# Mutating an antibody Fv against a glyoxalase-like protein

The target is a glyoxalase-like domain-containing protein from Mycobacteriales.

Target sequence: MAGISARRVVVALDCPNARELAEFYASMLGWRIHDGENPDWVDVLPPEGESGALALACQTVPDFRAPTWPDGPVPTQVHLDFHVNSIADAEPTVLAAVARRHDHQPSQDGRFVVYLDPVGHPFCLCEE

Starting Fv, numbered sequentially along each chain: VH: QVQLQESGPGLVKPSETLSLTCSISGVSSSNYLVSWIRQSPGKGLEWIGYIFNTGIAFYNPSLKSRLTISVDTSKNQFSLKITSVTAADTAVYYCASSELDYGRQLEYWGQGTPVTVSS VL: EIVLTQSPATLSVSPGGRASLSCRASQSVLFFLSWYQQKPGQAPRLVIYGASNRATDISPRFSGSRSGTDFNLTISRMQSGDFAVYFCQQMFKGTLTFGQGTKLEIK

Predicted complex (target, then binder):
């Protein structure tokens, strides 16, 4: 049985302000922002001329609550992993975009590092 | 509660190296940064550079060629060196820190240490 | 490079009055804009962070706001301890920049 023929997969991140979070991911990744008619939904697209099946979006939701991973009342359900050639080479850009390292780092050999985006979503940089 | 203390010589001769240390205590987070800032007499605040406790640093481009900023996390000490100083480097030098919650506010400041560049 | 431009350079306000200080960023800094108060002979003191959040022990008479790249600090019912120099500051994209300051003085 063949799967569906999707032209794009969009991962949407809930947040207090769609434009502000979208600006973070666009800055960190070197990606483009696309504003539509709905100000509560902002797309973050790969660079012009690069086609890919994946994009991000940021969605304004009322009463947003940041995940409290690894512990607490708001467990994380989904997160992003960014595979890079070198975490050490990428980390200055991540920090310049105003992400921060998480206080909890499960990897003992440093093969991945957990960060928080500006609204508290955990994400990882991974070296494979 | 976080406390910062600048230390170093108050008088430095022209063309020599200005060298300051910032001691930090009371940090509860494993991720924080320290920024060096100076203020010349009658002027505003000038950013010198900041460094995360991991050693990743960012520098004011106008000063970068003369700067070294480093950290010794085992001693909770942050260092600033500025080479080839001139009278323009005379200022009060501050260290300030952020415990990296949402935003990068400099919540804690040292008292400042005056440095004069004079023969 | 991100430049923060504060206006006015000097603002005279009567005690009990209301002050409005402006800080404009030359490009987006998101909401990562802070305000500091500095009195003569003292280190700066954090007043507002994240554009609109009051720092610990800061009176509700202080409020911050953002409209795009325009940021404002408002102080209502001015008291003697509020007359000082105020700086805005950002730390986005690996730079740390201060505005040039606004001196708030008694009218």
């Amino acid at each position: 049985m063949a799967g569906i023929s999707a032209r794009r997969v969009v991962v949407a991140l809930d947040c207090p302000n769609a434009r502000e979070l979208a600006e973070f991911y666009a800055s960190m990744l070197g990606w483009r922002i696309h504003d539509g008619e709905n100000p509560d939904w902002v797309d973050v697209l790969p660079p012009e001329g690069e086609s890919g099946a994946l994009a991000l979006a940021c969605q304004t939701v009322p009463d947003f609550r940041a995940p409290t991973w690894p512990d607490g009342p708001v467990p994380t359900q989904v997160h992003l992993d960014f595979h890079v050639n070198s975490i050490a080479d990428a980390e200055p850009t991540v920090l310049a975009a105003v992400a921060r390292r998480h206080d909890h780092q499960p990897s003992q050999d440093g093969r991945f590092v957990v960060y928080l985006d500006p609204v508290g979503h955990p994400f990882c940089l991974c070296e494979e | 509660q976080v406390q910062l203390q600048e230390s170093g010589p108050g008088l430095v001769k022209p063309s020599e190296t200005l060298s300051l240390t910032c001691s930090i205590s009371g940090v509860s987070s494993s991720n924080y940064l320290v920024s060096w800032i100076r203020q010349s007499p009658g002027k505003g605040l000038e950013w010198i550079g900041y460094i995360f406790n991991t050693g990743i640093a960012f520098y004011n481009p106008s000063l970068k060629s003369r700067l070294t900023i480093s950290v010794d996390t085992s001693k909770n000490q942050f260092s600033l060196k500025i080479t080839s100083v001139t009278a323009a480097d005379t200022a009060v030098y501050y260290c300030a820190s952020s415990e990296l919650d949402y935003g990068r506010q400099l919540e804690y400041w040292g008292q400042g240490t005056p440095v004069t560049v004079s023969s | 490079e991100i430049v923060l431009t504060q206006s006015p350079a000097t603002l005279s306000v009567s005690p009990g009055g209301r002050a409005s200080l402006s800080c404009r960023a030359s490009q987006s800094v998101l909401f990562f804009l802070s305000w500091y108060q500095q009195k003569p002979g003292q280190a700066p003191r954090l007043v507002i962070y994240g554009a609109s959040n009051r720092a610990t022990d800061i009176s509700p008479r202080f409020s911050g706001s953002r409209s795009g790249t325009d940021f404002n600090l408002t102080i209502s019912r001015m008291q003697s301890g509020d007359f000082a120099v105020y700086f805005c500051q950002q730390m986005f994209k690996g730079t740390l920049t201060f505005g040039q300051g606004t001196k708030l003085e008694i009218k």

Every structure and binding outcome described here is a computational prediction, not a measurement.

## Round 1

Q: Heavy-chain Y102K would impair predicted recognition of the target. True?

A: Not true; predicted recognition stays steady. The tyrosine in CDR-H3 rests against target P118, whereas lysine finds no lasting partner. Heavy-chain S29 and N31 also lose hydrogen bonds to target D103. These contacts appear dispensable here, and the starting Fv remains the working design.

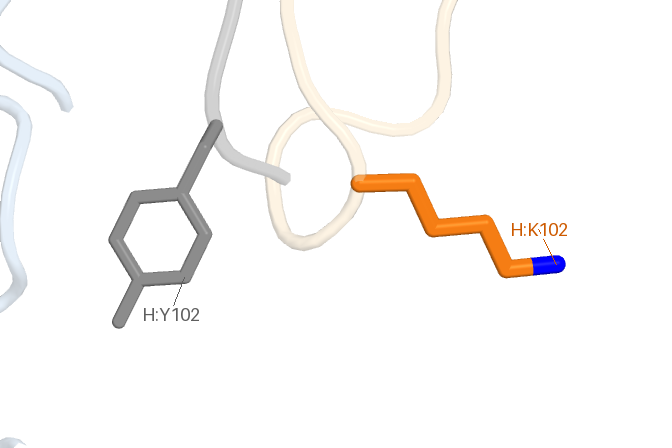
Heavy-chain Y102K, with the old binder laid onto the new pose, the old side chain gray and the new one orange; target residues, otherwise blue, are too distant to be drawn. Each close-up shows one of several predicted models, with close polar atoms joined by dashes; the description keeps to bonds found in a majority of the models.

## Round 2

Q: Identify the impact of light-chain F32Y on predicted binding strength.

A: Predicted strength is essentially unaffected. Either ring in this CDR-L1 position lies against target V98 and P118, and the added hydroxyl makes no hydrogen bond to the target. The shared aromatic ring probably does the work. The mutation is not kept.

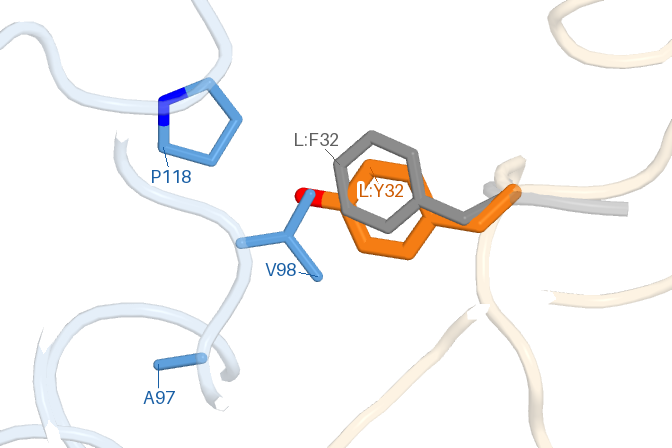
Light-chain F32Y with target A97, V98 and P118.

## Round 3

Q: If heavy-chain T54N were made, would you expect a stronger or weaker binder?

A: Stronger, in the prediction. This CDR-H2 threonine only grazes target R101, while asparagine brushes both E91 and R101. Its longer polar side chain may suit these charged neighbors, though such faint contacts explain little. T54N enters the working design.

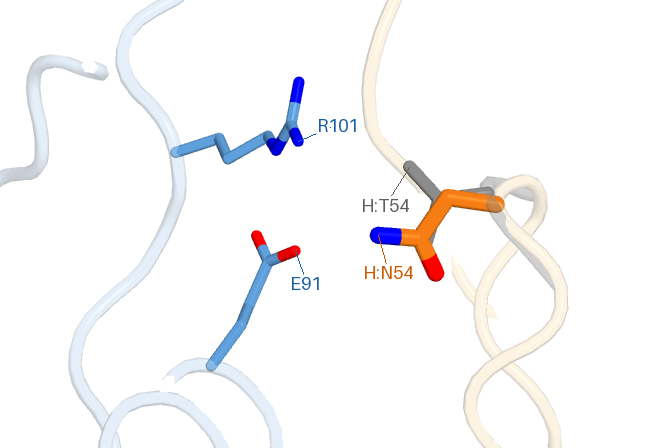
Heavy-chain T54N with target E91 and R101.

## Round 4

Q: Heavy-chain N54T + A57T + R104Y would impair modelled recognition. True?

A: Not true; modelled recognition holds about level. In CDR-H3, tyrosine preserves the arginine's hydrogen bonds to the backbone of target L95 and A99, keeps its contact with V98 and adds packing against L95. Restoring threonine at heavy-chain 54 removes the light touch on target E91, and heavy-chain 57 has no stable contact either way.

The other mutations may offset the reversal of round 3, but neither is tested alone. The working design is unchanged.

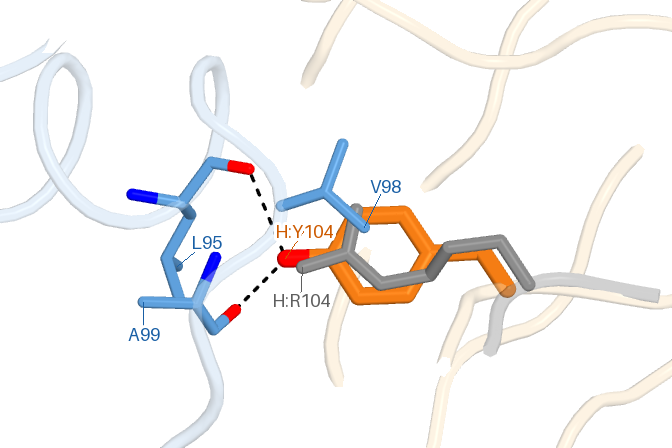
Heavy-chain R104Y with target L95, V98 and A99.

## Round 5

Q: What does heavy-chain N31E do to computed binding strength?

A: Computed strength decreases. The CDR-H1 asparagine leans on target R101 and hydrogen-bonds to D103; glutamate keeps only the R101 contact. A likely reason is that an amide can donate a hydrogen bond to aspartate, whereas a negatively charged carboxylate cannot. The working design keeps N31.

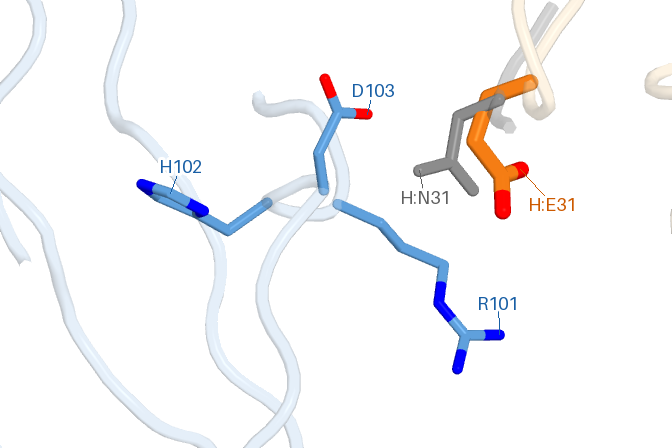
Heavy-chain N31E with target R101, H102 and D103.

## Round 6

Q: Would heavy-chain R104F give a stronger or weaker predicted binder?

A: A weaker one is predicted. Phenylalanine sits against target V98 and A99 but cannot reproduce the arginine's hydrogen bonds to the L95 and A99 backbone. New bonds between heavy-chain S30 and target D103 do not make up the difference. Since tyrosine retains the backbone bonds in round 4, the site seems to need a polar group more than a positive charge. R104F is dropped.

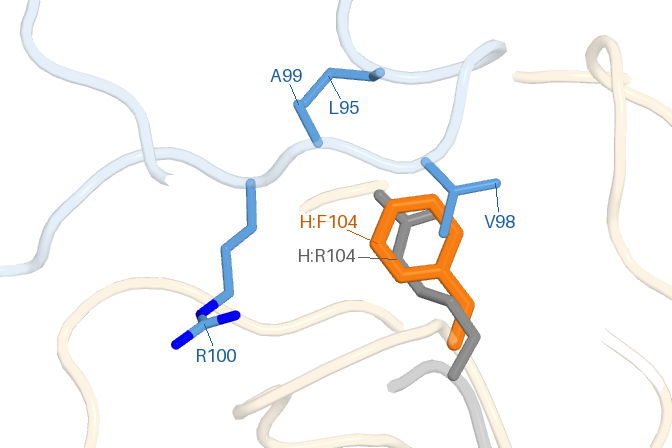
Heavy-chain R104F with target L95, V98, A99 and R100.

## Round 7

Q: Heavy-chain S30R + light-chain L30G + light-chain G94L would impair predicted recognition. True?

A: True, predicted recognition is severely impaired. In the working design, heavy-chain S30 hydrogen-bonds to target D103, light-chain L30 lies along target E20 and E23, and light-chain G94 shares a backbone hydrogen bond with target A96.

The variant cannot be placed reliably, so its contacts are unknown. Losing the leucine's packing or crowding either small residue's site could be responsible. All three mutations are discarded.

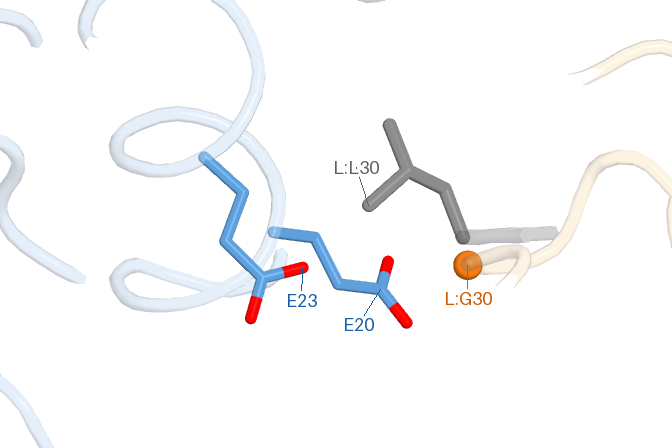
Light-chain L30G with target E20 and E23, the variant laid onto the earlier design's pose.

## Round 8

Q: Identify the impact of heavy-chain N31E + heavy-chain R104H + light-chain L96A on modelled binding strength.

A: Modelled strength increases. Histidine keeps the packing against target V98 and the hydrogen bond to the A99 backbone, though not the one to L95. Glutamate again touches target R101 without bonding to D103, and light-chain 96 has no lasting target contact before or after.

Elsewhere, heavy-chain S29 and the heavy-chain E99 backbone gain hydrogen bonds to target R100, heavy-chain Y102 meets target V119, and light-chain R66 loses its salt bridge to target E20. N31E alone is unfavorable, so the gain presumably comes from the other mutations or from the combination. All three are carried forward.

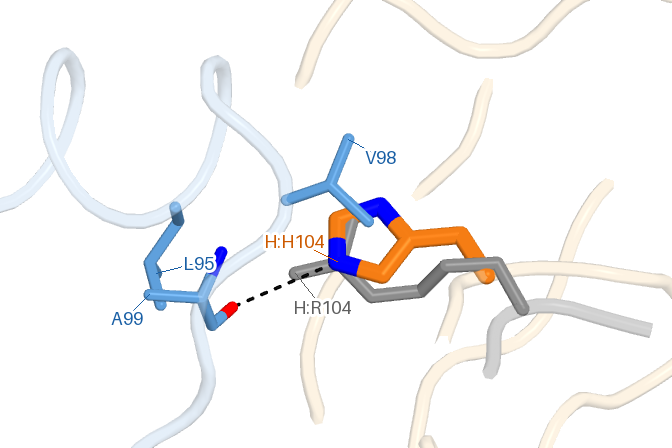
Heavy-chain R104H with target L95, V98 and A99.

## Round 9

Q: If heavy-chain F52L were made, would the expected binding be stronger or weaker?

A: Far weaker binding is expected. The CDR-H2 phenylalanine presses against L95 on a target helix, and with leucine no dependable binding arrangement emerges. Both side chains are hydrophobic, which suggests that the ring's size and flat shape matter. F52 stays.

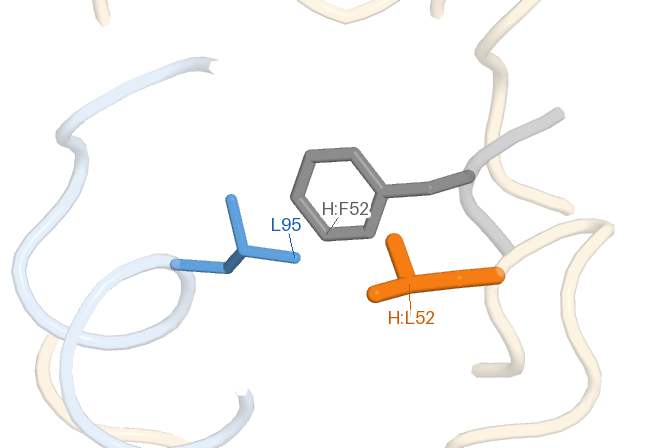
Heavy-chain F52L with target L95.

## Round 10

Q: Heavy-chain L100Y would impair computed recognition of the target. True?

A: Not true; computed recognition is about the same. The CDR-H3 leucine contacts target R100. Tyrosine instead reaches target H102, D103 and L116, hydrogen-bonding to H102. Meanwhile, the bond from heavy-chain H104 shifts from the backbone of target A99 to that of L95. The new contacts may simply compensate for the old, and the mutation is not adopted.

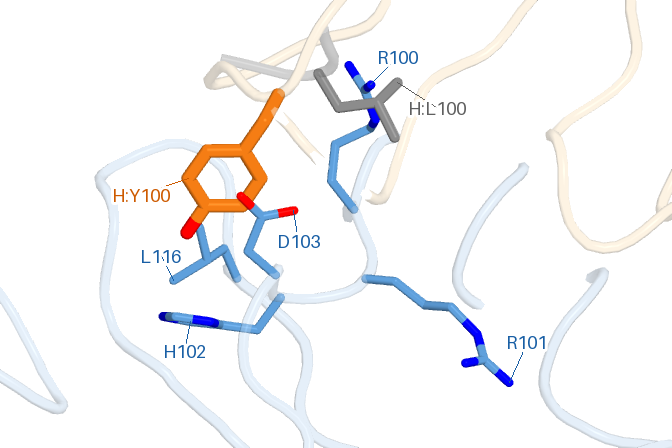
Heavy-chain L100Y with target R100, R101, H102, D103 and L116, the old binder laid onto the new pose.

## Round 11

Q: How does heavy-chain Y32N affect predicted binding strength?

A: Predicted strength increases. The CDR-H1 tyrosine has no stable target contact, and asparagine only skims target R100. Around it, however, hydrogen bonds form from heavy-chain N54 to target E91, and from the heavy-chain S30 and S98 backbones to target D103 and R100, respectively. Heavy-chain S29 gives up its bond to R100.

The benefit looks indirect, with a smaller residue perhaps letting nearby loops settle against the target. Y32N joins the working design.

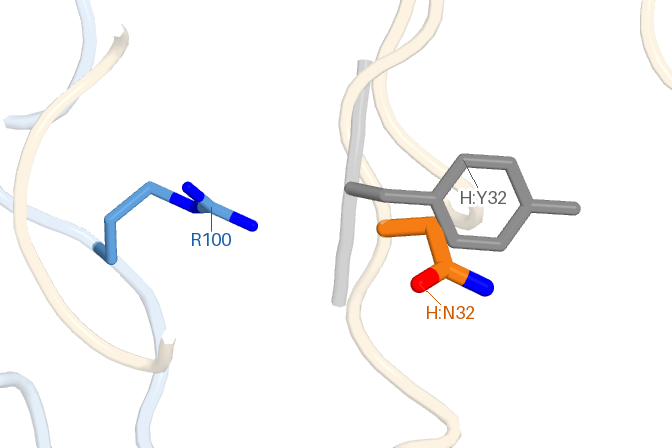
Heavy-chain Y32N with target R100.

## Round 12

Q: With heavy-chain S29H + E31D + L33Y, would you call the modelled binder stronger or weaker?

A: Much weaker, as modelled. The mutated CDR-H1 positions keep their target partners: histidine bonds to D103 and now packs against it, aspartate retains the contacts with R100 and R101, and tyrosine grazes R100 as leucine does.

The losses lie elsewhere, in the hydrogen bonds from heavy-chain N54 to target E91 and from heavy-chain S98 to target R100. Added bulk may displace neighboring loops, but no single mutation can be blamed. None is kept.

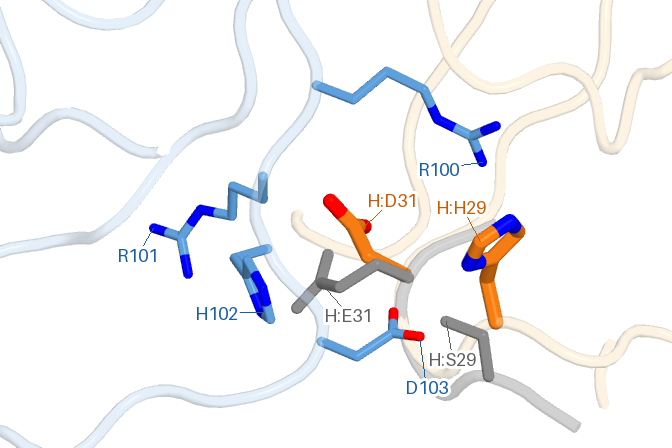
Heavy-chain E31D + S29H with target R100, R101, H102 and D103.

## Round 13

Q: With Y32N now in the heavy chain, heavy-chain L100Y would impair predicted recognition. True?

A: Not true; predicted recognition again stays steady. The leucine's backbone hydrogen bond to target R100 gives way to a tyrosine bond to H102 and packing against H102, D103 and L116. Heavy-chain Y102 picks up target A66, while heavy-chain D101 loses target L116. This looks like another even trade, and the working design keeps leucine.

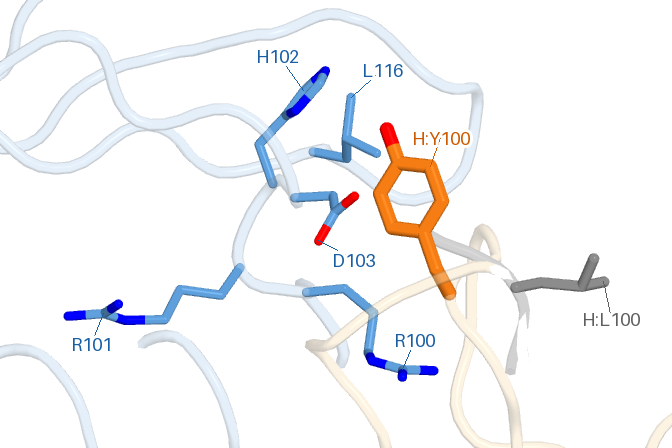
Heavy-chain L100Y with target R100, R101, H102, D103 and L116.

## Round 14

Q: Identify the impact of heavy-chain D101Q on computed binding strength.

A: Computed strength is essentially unchanged. Glutamine preserves this CDR-H3 position's contact with target L116 and adds a hydrogen bond to target D103, as does the heavy-chain E31 backbone. The extra bonds bring no clear gain, possibly because they replace bonds to water. D101 is retained.

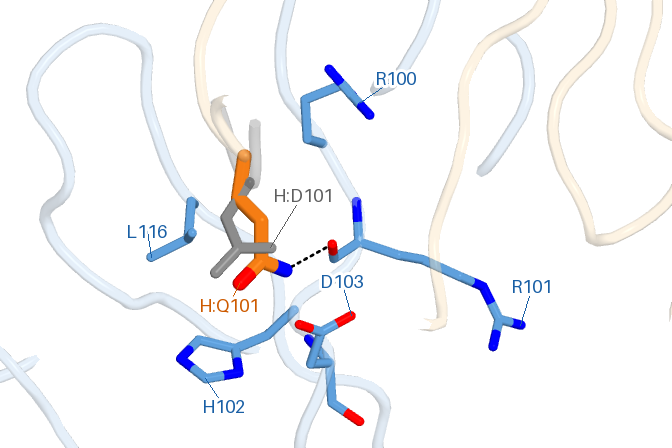
Heavy-chain D101Q with target R100, R101, H102, D103 and L116.

## Round 15

Q: If heavy-chain F58I were made, would you predict a stronger or weaker binder?

A: The prediction is far weaker. This CDR-H2 ring covers target P92 and A96, and the isoleucine variant has no trustworthy placement on the target. A shorter, branched side chain probably cannot span these successive helical turns, echoing the result at heavy-chain 52. F58 stays.

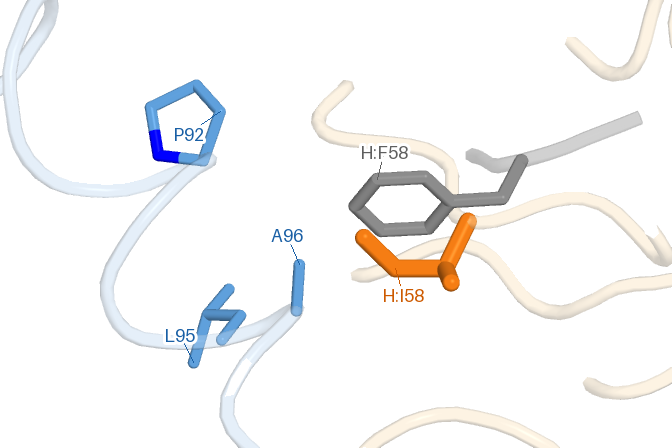
Heavy-chain F58I with target P92, L95 and A96.

## Round 16

Q: Heavy-chain I56L + heavy-chain Y102T + light-chain F31Y would impair modelled recognition. True?

A: True, modelled recognition falls sharply. Beforehand, heavy-chain I56 fits against target E91, P92 and L95, heavy-chain Y102 against target G120, and light-chain F31 against target E20 and P118. The variant's position is too uncertain to assign contacts.

I56L is a plausible suspect, since nearby CDR-H2 positions are sensitive to shape and heavy-chain 102 tolerates lysine in round 1, but its effect is not isolated. The set is rejected.

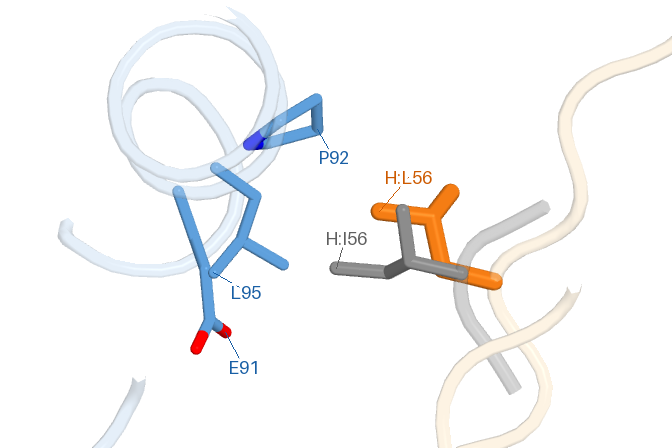
Heavy-chain I56L with target E91, P92 and L95, the variant laid onto the earlier design's pose.

## Round 17

Q: What is the impact of heavy-chain S98W on predicted binding strength?

A: Predicted strength decreases greatly. This CDR-H3 serine hydrogen-bonds to target R100 through both backbone and side chain, while tryptophan holds no stable target contact. The bond from the heavy-chain G103 backbone to R100 also disappears, as does the packing of heavy-chain D101 against target L116. The bulky indole likely distorts the loop around the target's arginine. S98 stays.

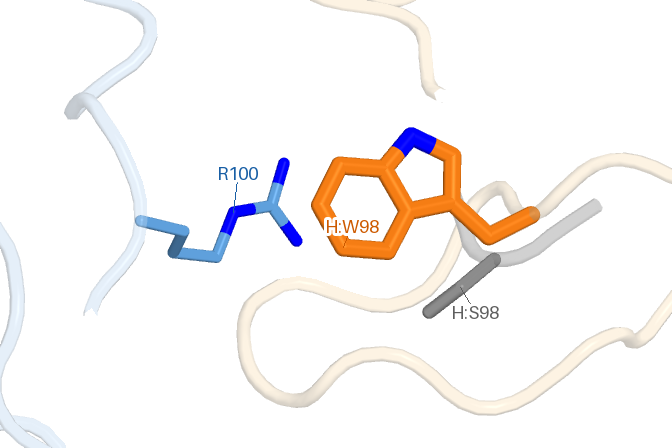
Heavy-chain S98W with target R100.

## The final design

The best design overall is the working design from round 11, which is predicted to bind far better than the starting Fv. It carries heavy-chain N31E + Y32N + T54N + R104H and light-chain L96A.

Final sequence: VH: QVQLQESGPGLVKPSETLSLTCSISGVSSSENLVSWIRQSPGKGLEWIGYIFNNGIAFYNPSLKSRLTISVDTSKNQFSLKITSVTAADTAVYYCASSELDYGHQLEYWGQGTPVTVSS VL: EIVLTQSPATLSVSPGGRASLSCRASQSVLFFLSWYQQKPGQAPRLVIYGASNRATDISPRFSGSRSGTDFNLTISRMQSGDFAVYFCQQMFKGTATFGQGTKLEIK

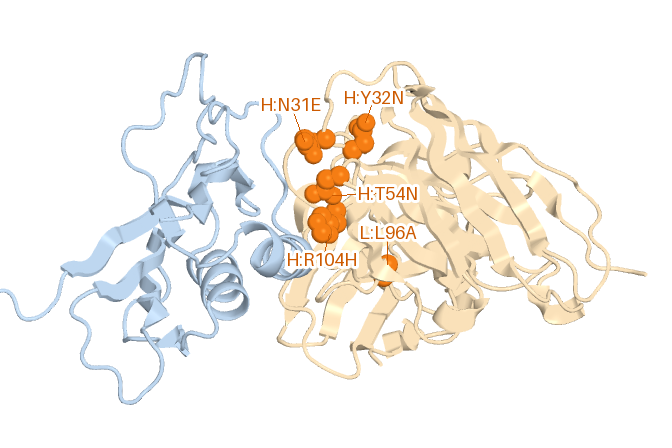
The whole final complex, with the target pale blue, the binder pale orange and side chains that differ from the start as orange spheres.

## What this target wants from a binder

Against the target helix from E91 to A96, the predictions favor aromatic rings at heavy-chain 52 and 58, with I56 packed alongside and a polar N54 within reach of target E91.

Around target R100 and D103, they favor compact polar residues, notably heavy-chain S98 and N32. Heavy-chain S29 and S30 bond to D103, and the backbones of heavy-chain 31, 98, 100 and 103 hold R100. Heavy-chain 104 appears to need a side chain that both packs against target V98 and hydrogen-bonds to the nearby backbone, as histidine, arginine and tyrosine do.

In the favored design, light-chain L30, F31, F32 and F92 lay hydrophobic side chains across target E20, E23, S27, V98 and P118. Light-chain R66 pairs with target E23, and light-chain K93 bonds backbone to backbone with target A96, although the light-chain positions are less thoroughly tested.

The predictions give no clear reward for extra contacts from heavy-chain 100 or 101. They argue against replacing the CDR-H2 rings with aliphatic side chains, removing the polar group at heavy-chain 104, making heavy-chain N31E on its own, or putting a bulky residue at heavy-chain 98.